Designing a minibinder against a LysR substrate binding domain

The target was a LysR substrate binding domain-containing protein from Streptosporangiaceae.

Target sequence: MPYAIAILAELSARHPAITVEIRSMNFVEQTYVLHRREVDAAFLRPPLPPGVRSLHLATGPRVACLPADDPLVARAPLTLAQLSDHVVVDVPIPELREWWDYWTVNPRPDGRPVRYGPMAGDMDALLSAVARGQAIAFLPAEARYDYTRRGVSYVDVTDLPLSTSALAWLTDHDHPPVTALIQAARAVLQRN

Starting binder sequence: MSRADFERALRRLEAAGSKLLRLSNGRRRLIIPTKVDGRESVYVFDFSPDSFSVFDFPYLRLRS

Co-folded model of the target and the binder:
Amino acid sequence: MPYAIAILAELSARHPAITVEIRSMNFVEQTYVLHRREVDAAFLRPPLPPGVRSLHLATGPRVACLPADDPLVARAPLTLAQLSDHVVVDVPIPELREWWDYWTVNPRPDGRPVRYGPMAGDMDALLSAVARGQAIAFLPAEARYDYTRRGVSYVDVTDLPLSTSALAWLTDHDHPPVTALIQAARAVLQRN
Amino acid sequence: MSRADFERALRRLEAAGSKLLRLSNGRRRLIIPTKVDGRESVYVFDFSPDSFSVFDFPYLRLRS
């Protein structure tokens, strides 16, 4: 889903005088950067923090991220029931609890809690824990193309709910370049 | 989004100073000149040309 690239291109074409600073974020940073006004807008994956507005960009599947030597890799596609006893990567701060419980499907459809294990604050730590056989993870399906790692396999899971991506900004943000960004995003979405 | 619309977006960013490279594994790399706290930097998108799969979603600071 290349909406970020298309939106940045549209903004640049419409408003070449707007300077765009672009930064990556880890899991923890997403909990505070908008509210602290460290950034004006973010491409995020719901559930979103309170106090933000958003524009829906895309809907897509999730996948499981397993140690490559897990016997279940050969049995894909899987169900959540087949993964009920696996230890799942956790997040390091309570502000991420709702977001992470969404991504891991906690509780599971049968009401059982997810078994959380080692914590990760970013994708590298998450993939390292999986590659070492310490835990599994659940990610947007795009991860299989963009986050490859020796010792990690991505498998389809038939009963994982879909997930979304969004452009987000503060509800009360009065900043004309943000308005320009939103208009560029709407123009891109209207073509699709 | 159509392939044509995506390729137009890439050409627009190249015209604005970004660089597009083809990697040895068949993926493409888009290098966008940017600033972080007023200092020159780059932001990198690596993607498959066939799937249009982009996992990373950046956050933005905007100045006029």
């Amino acid at each position: 889903m290349p909406y970020a690239i298309a939106i940045l291109a549209e903004l640049s074409a419409r408003h070449p005088a707007i300077t765009v600073e672009i930064r990556s974020m880890n899991f923890v940073e997403q909990t505070y950067v908008l509210h602290r006004r460290e950034v004006d807008a973010a491409f995020l994956r719901p559930p979103l923090p309170p106090g933000v507005r958003s524009l829906h960009l895309a809907t897509g599947p999730r996948v499981a991220c397993l140690p490559a030597d897990d016997p279940l890799v050969a049995r894909a596609p899987l169900t959540l029931a087949q993964l009920s006893d696996h230890v799942v990567v956790d997040v390091p701060i309570p502000e991420l609890r709702e977001w992470w419980d969404y991504w891991t499907v906690n509780p599971r459809p049968d009401g059982r809690p997810v078994r959380y294990g080692p914590m990760a604050g970013d994708m590298d730590a998450l993939l390292s824990a999986v590659a070492r056989g310490q835990a599994i993870a659940f990610l947007p399906a795009e991860a299989r193309y963009d986050y490859t790692r020796r010792g990690v396999s991505y498998v389809d899971v038939t009963d994982l709910p879909l997930s979304t991506s969004a452009l987000a900004w503060l509800t009360d943000h009065d900043h004309p370049p943000v308005t320009a960004l939103i208009q560029a995003a709407r123009a891109v979405l209207q073509r699709n | 989004m159509s392939r044509a619309d995506f390729e137009r977006a890439l050409r627009r960013l190249e015209a604005a100073g970004s660089k597009l490279l083809r990697l040895s594994n068949g993926r493409r790399r888009l290098i966008i000149p940017t600033k972080v706290d007023g200092r020159e930097s780059v932001y990198v998108f690596d993607f498959s040309p066939d799937s249009f799969s982009v996992f990373d979603f950046p956050y933005l600071r905007l100045r006029s």

All structures and binding changes described here were predicted by computation, and none was measured.

1. The Phe55→Thr/Tyr59→Thr variant was built from the starting design and was predicted to be the stronger binder. In a binder loop, Thr55 gave up the phenyl ring's contacts with target Met123 and Pro140 but added a hydrogen bond to target Asp146. On the binder's fourth strand, Thr59 lost target Ala42, kept its backbone pairing with target Arg23 and made a further hydrogen bond to that backbone. Small hydroxyl side chains may suit these polar partners, although neither substitution was tested alone. This variant became the reference, the design on which the next step was built.

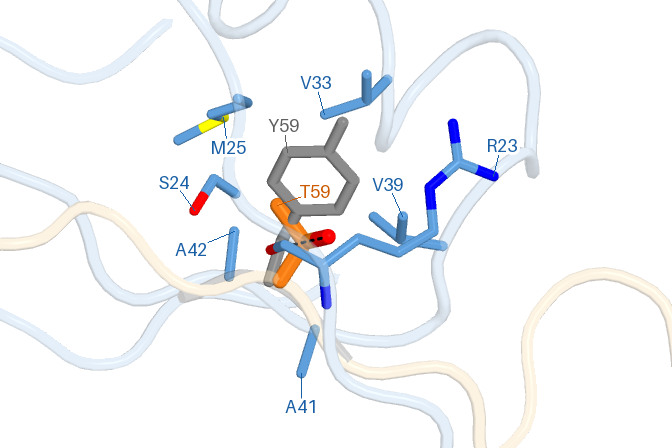
Tyr59→Thr beside target Arg23, Met25, Val39 and Ala42, with the old side chain gray, the new one orange and target residues blue. The close-ups each come from a single predicted structure, whose polar contacts are dashed; the text goes by what most predictions agree on, which may be fewer bonds.

2. The Ala9→Trp/Val36→Trp variant was expected to lose much of its affinity. On the binder's helix, Ala9 had rested against target Ile5 and Ala6, whereas Trp9 left Ile5 and reached target Ala9 and Val188. On the second strand, Trp36 spread beyond target Arg23 to Glu21, Ile22 and Val39. Elsewhere, binder Asp56 lost its hydrogen bond to target Tyr147. The bulky rings may have gained their contacts by disturbing the wider fit. The reference was kept.

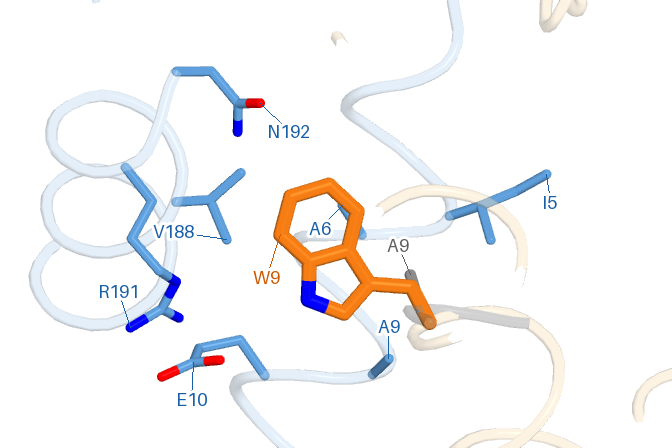
Ala9→Trp near target Ile5, Ala6, Ala9 and Val188.

3. For Ser51→Asn/Val54→Arg, predicted affinity stayed about level with the reference. Binder loop position 51 lay against target Tyr145 with either side chain. Val54 had paired with the backbone of target Met1, while Arg54 made a backbone hydrogen bond to target Arg45 instead. The loop seemed to trade one attachment for another, and neither substitution was retained.

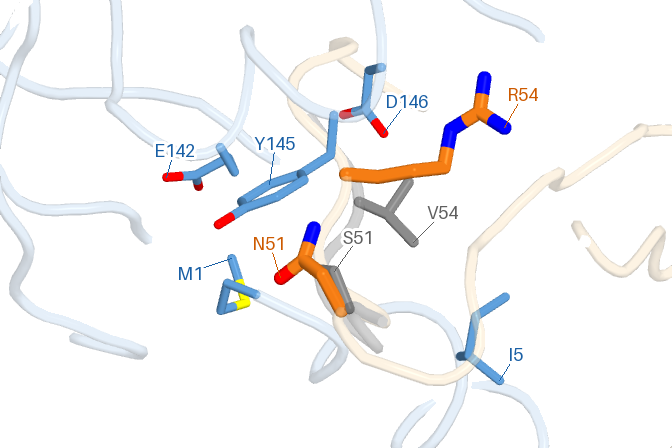
Val54→Arg and Ser51→Asn with target Met1, Glu142, Tyr145 and Asp146.

4. Built from the same reference, Val36→Asn/Tyr43→His was modelled as neither clearly stronger nor weaker. Binder Asn36 lost valine's contact with target Arg23 and only grazed target Glu21. On the third strand, His43 still lay against target Ile22 and Arg23 but lacked tyrosine's hydrogen bond to target Ser24. Those lost interactions appeared dispensable in this setting, and the reference stood.

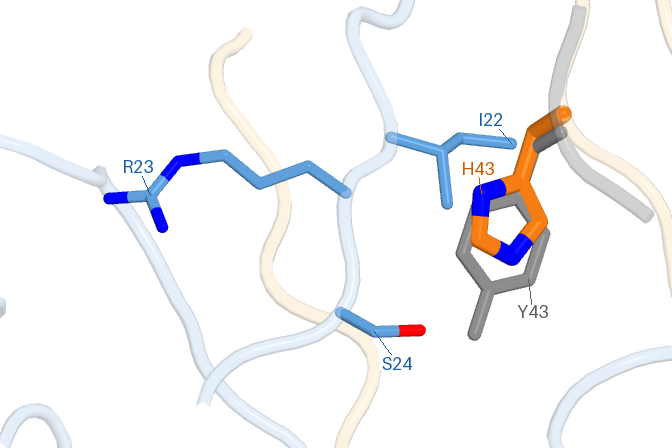
Tyr43→His beside target Ile22, Arg23 and Ser24.

5. The Phe52→Val/Pro58→Phe variant was predicted to gain affinity. Binder loop position 52 made no lasting target contact before or after. On the fourth strand, Pro58 had engaged only target Phe43. Phe58 preserved that contact and its backbone hydrogen bond while also reaching target Ala4, Leu8 and Ile22. Filling this hydrophobic pocket was the likeliest explanation, though a contribution from Val52 could not be excluded. Both substitutions entered the reference.

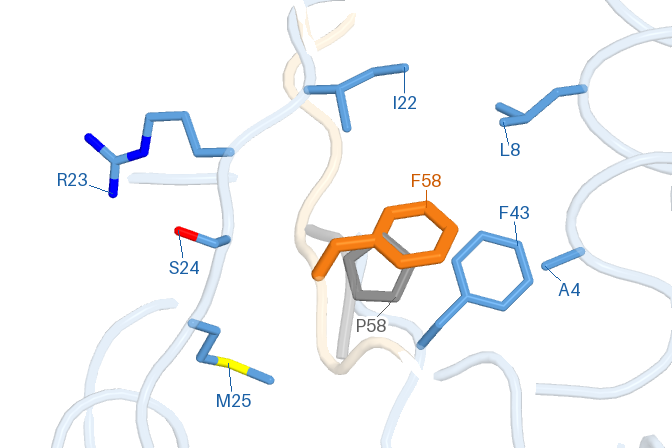
Pro58→Phe among target Ala4, Leu8, Ile22 and Phe43.

6. For Met1→Asp/Leu10→Gln, computed affinity fell sharply. The binder's terminal Met1 had touched target Tyr3 and Ala6, and its helical Leu10 had touched target Ile5. The variant could not be placed reliably on the target, so its new contacts were unknown. Charged and polar groups were plausibly a poor match for this nonpolar patch, and the pair was dropped.

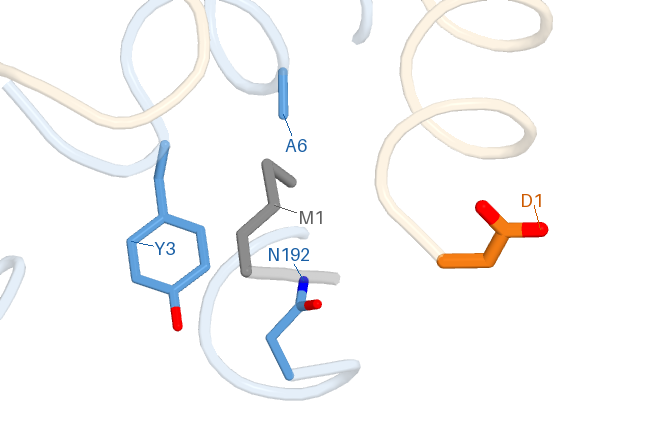
Met1→Asp, laid onto the reference pose, near target Tyr3, Ala6 and Asn192.

7. The Arg12→Ile/Ala16→Thr/Ser53→Arg/Thr55→Trp variant was predicted to be a weaker binder than the reference. On the binder's helix, Ile12 gave up arginine's salt bridge with target Glu10, while Thr16 gained a hydrogen bond to target Ser12. In the loop, Arg53 settled against target Pro2, Glu142 and Tyr145, and Trp55 added target Met123 and Ala143. The extra contacts brought no net benefit, perhaps because the salt bridge mattered more, but no single cause was isolated. The reference was unchanged.

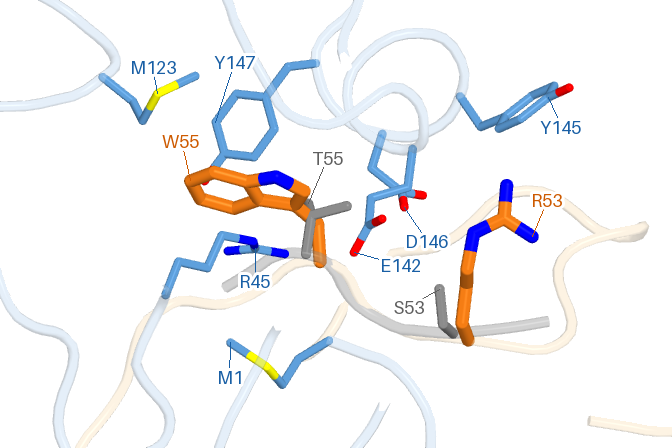
Thr55→Trp and Ser53→Arg with target Met123, Glu142, Tyr145, Asp146 and Tyr147.

8. The Tyr43→Asp/Phe47→Asn/Thr55→His/Thr59→Val variant was expected to lose a great deal of affinity. No dependable bound arrangement emerged, leaving only the old contacts as a guide. Binder Tyr43 had covered target Ile22, Arg23 and Ser24, Phe47 had brushed target Asp146, and Thr55 had sat against target Glu142, Asp146 and Tyr147. Valine at binder position 59 resembled threonine in shape but offered no hydroxyl to the backbone of target Arg23. Stripping two aromatic residues from the third strand may also have weakened the binder's fold. All four were discarded.

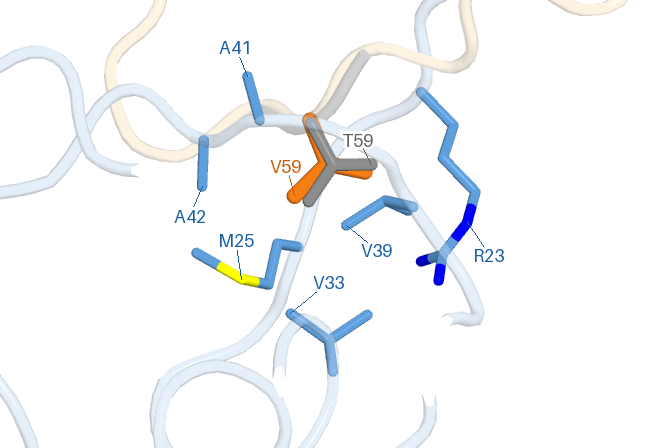
Thr59→Val near target Arg23, Met25 and Val39.

9. For Ala9→Ser/Leu60→Asn, predicted affinity dropped far below that of the reference. Binder Ser9 kept alanine's contacts with target Ile5 and Ala6. On the fourth strand, Asn60 retained the backbone pairing with target Asp40 and Ala41, but exchanged leucine's contacts with target Leu8, Ile22, Phe43 and Leu181 for Val20 alone. This suggested that strand pairing could not compensate for a polar amide in a hydrophobic site. The variant was set aside.

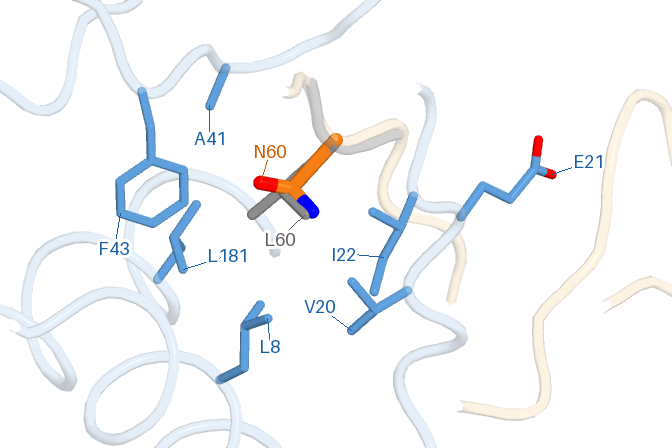
Leu60→Asn among target Leu8, Val20, Ile22, Phe43 and Leu181.

10. The Asp5→Asn/Leu62→Trp variant, built from the reference, was modelled as much the weaker binder. On the binder's helix, Asn5 turned a faint contact with target Asn192 into a hydrogen bond. On the fourth strand, Leu62 had fitted among target Ile18, Val20, Pro177, Val178 and Leu181. Trp62 reached target Leu11 but lost both Val178 and the backbone hydrogen bond to target His175. The indole was possibly too large to sit as leucine had, and neither substitution was kept.

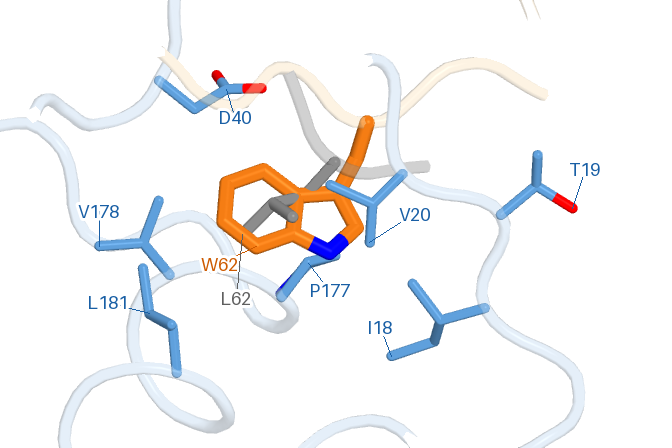
Leu62→Trp among target Ile18, Val20, Pro177, Val178 and Leu181.

11. The Ala9→Phe/Arg12→Tyr/Ala16→Met/Phe45→Tyr variant was predicted to lose affinity heavily. Its position on the target was too uncertain to assign contacts. In the reference, binder Ala9 and third-strand Phe45 both touched target Ile5, Arg12 paired with target Glu10, and Ala16 lay near target Ser12. Crowding at binder position 9, as suspected in step 2, and removal of the charge at 12, as in step 7, were both possible causes. The reference remained.

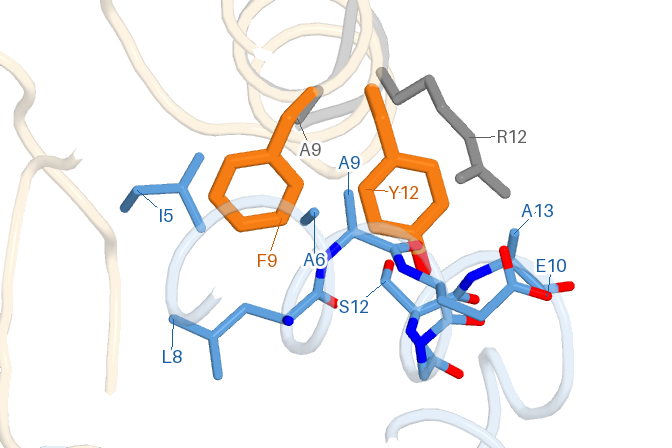
Arg12→Tyr and Ala9→Phe, laid onto the reference pose, beside target Ile5, Ala6, Ala9 and Glu10.

12. For Ala16→Arg/Thr34→Ile, computed affinity stayed roughly level. The longer binder Arg16 reached target Ser12 and Ala13. On the second strand, Thr34 had hydrogen bonded to the backbone of target Val20 and Ile22, whereas Ile34 made only nonpolar contact with them. A gain at one site may have offset a loss at the other, or both may have been neutral. The pair was not carried forward.

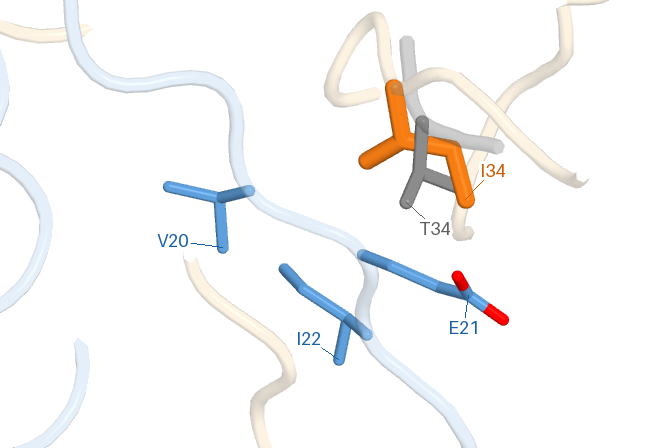
Thr34→Ile beside target Val20, Glu21 and Ile22.

13. The Phe6→Thr/Tyr43→His variant was predicted to bind far more weakly than the reference. On the binder's helix, Phe6 had leaned on target Ile5, but Thr6 found no stable partner. His43 held target Ile22 and lost Arg23 and Ser24, while binder Ser48 and Ser51 lost their hydrogen bonds to target Asp146. Because His43 had been tolerated in step 4, suspicion fell on the loss of Phe6, although that earlier background was different. The reference was retained.

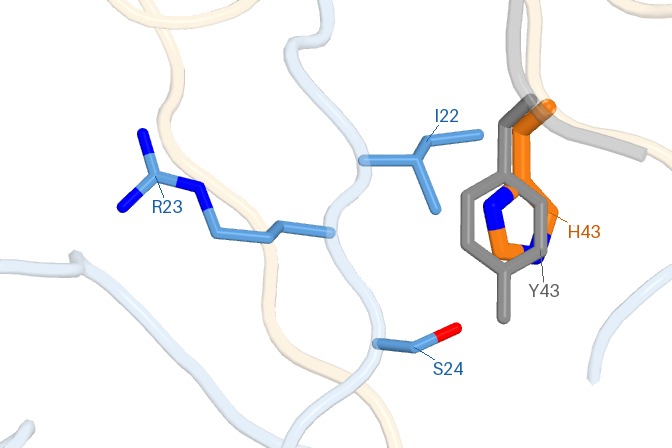
Tyr43→His with target Ile22, Arg23 and Ser24.

14. The Arg27→Tyr/Asp46→Pro/Arg61→Lys/Leu62→His variant was expected to suffer a large loss of affinity. It yielded no trustworthy model of the complex. Previously, binder Arg27 on the second strand had bonded to the backbone of target Tyr145, Asp46 had skimmed target Asp146, and Arg61 had paired with the backbone of target Glu21. Proline could have distorted the binder's third strand, and polar His62 probably suited leucine's hydrophobic pocket poorly. None of the four was adopted.

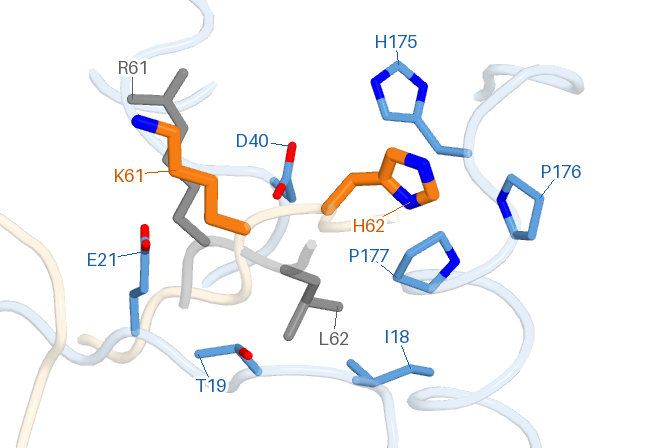
Leu62→His and Arg61→Lys near target Ile18, Glu21, Asp40, His175 and Pro177.

15. For Phe58→Gly/Leu62→Ala, predicted affinity fell steeply. Binder Gly58 still paired with the backbone of target Phe43 but had no side chain for the pocket filled in step 5. Ala62 kept a backbone hydrogen bond to target Asp40, yet of leucine's hydrophobic partners it touched only target Pro177. As in step 9, the fourth strand appeared to need its nonpolar side chains as well as its backbone. The reference stood.

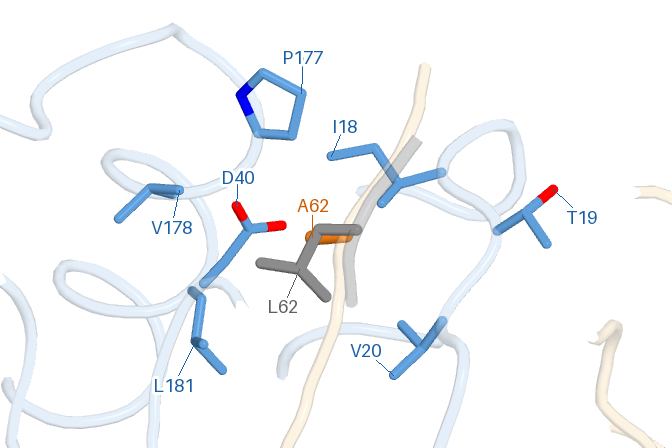
Leu62→Ala among target Ile18, Val20, Asp40, Pro177 and Leu181.

16. The Asp5→Glu/Ala16→Arg/Ser53→Gly/Phe57→Pro variant was built from the reference and was modelled as the stronger binder. Binder positions 5 and 53 made only glancing contacts before and after. Arg16 hydrogen bonded to both the side chain and backbone of target Ser12 and lay against target Ala13. In the loop, Pro57 exchanged phenylalanine's contacts with target Met1, Met25, Arg45 and Trp99 for Leu44, and neighbouring binder Asp56 gained a hydrogen bond to target Tyr147. The new hydrogen bonds and a reshaped loop may both have helped, but Arg16 had brought no net gain in step 12 and could not be credited alone. This variant became the reference.

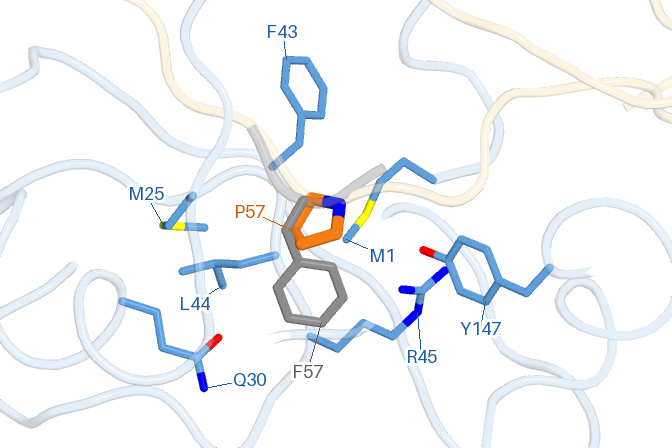
Phe57→Pro near target Met1, Met25, Leu44, Arg45 and Tyr147.

The best design overall came from step 16 and was predicted to bind far better than the start. It carried Asp5→Glu/Ala16→Arg/Phe52→Val/Ser53→Gly/Phe55→Thr/Phe57→Pro/Pro58→Phe/Tyr59→Thr.

Final binder sequence: MSRAEFERALRRLEARGSKLLRLSNGRRRLIIPTKVDGRESVYVFDFSPDSVGVTDPFTLRLRS

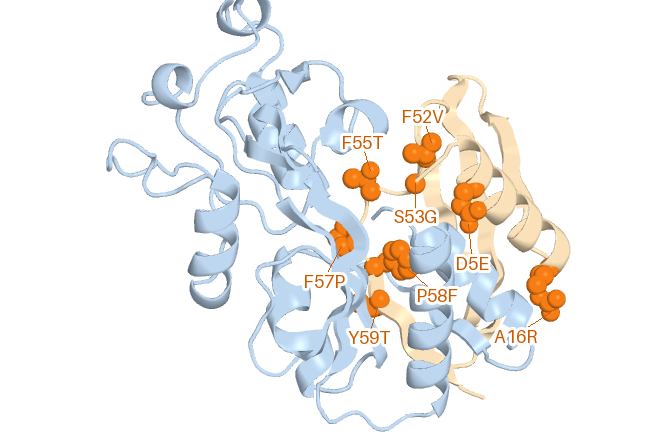
The whole final complex, with the target pale blue, the binder pale orange and side chains that differ from the start as orange spheres.

Because substitutions always came in groups, the preferences at single positions remained inferences. Above all, the predictions favored a fourth strand that paired with the target's backbone and filled the hydrophobic surface around target Leu8, Val20, Ile22, Phe43 and Leu181, using phenylalanine at binder position 58 and leucines at 60 and 62. On the binder's helix, they favored nonpolar Phe6 and Leu10 and a small Ala9 near target Ile5, with Arg12 facing target Glu10 and Arg16 reaching target Ser12. Small hydrogen-bonding threonines suited binder positions 55 and 59, and proline was accommodated at 57. The changes to avoid, by these predictions, were making the strand's hydrophobic anchors polar or tiny, forcing large rings into binder positions 9 or 62, and giving up the salt bridge to target Glu10.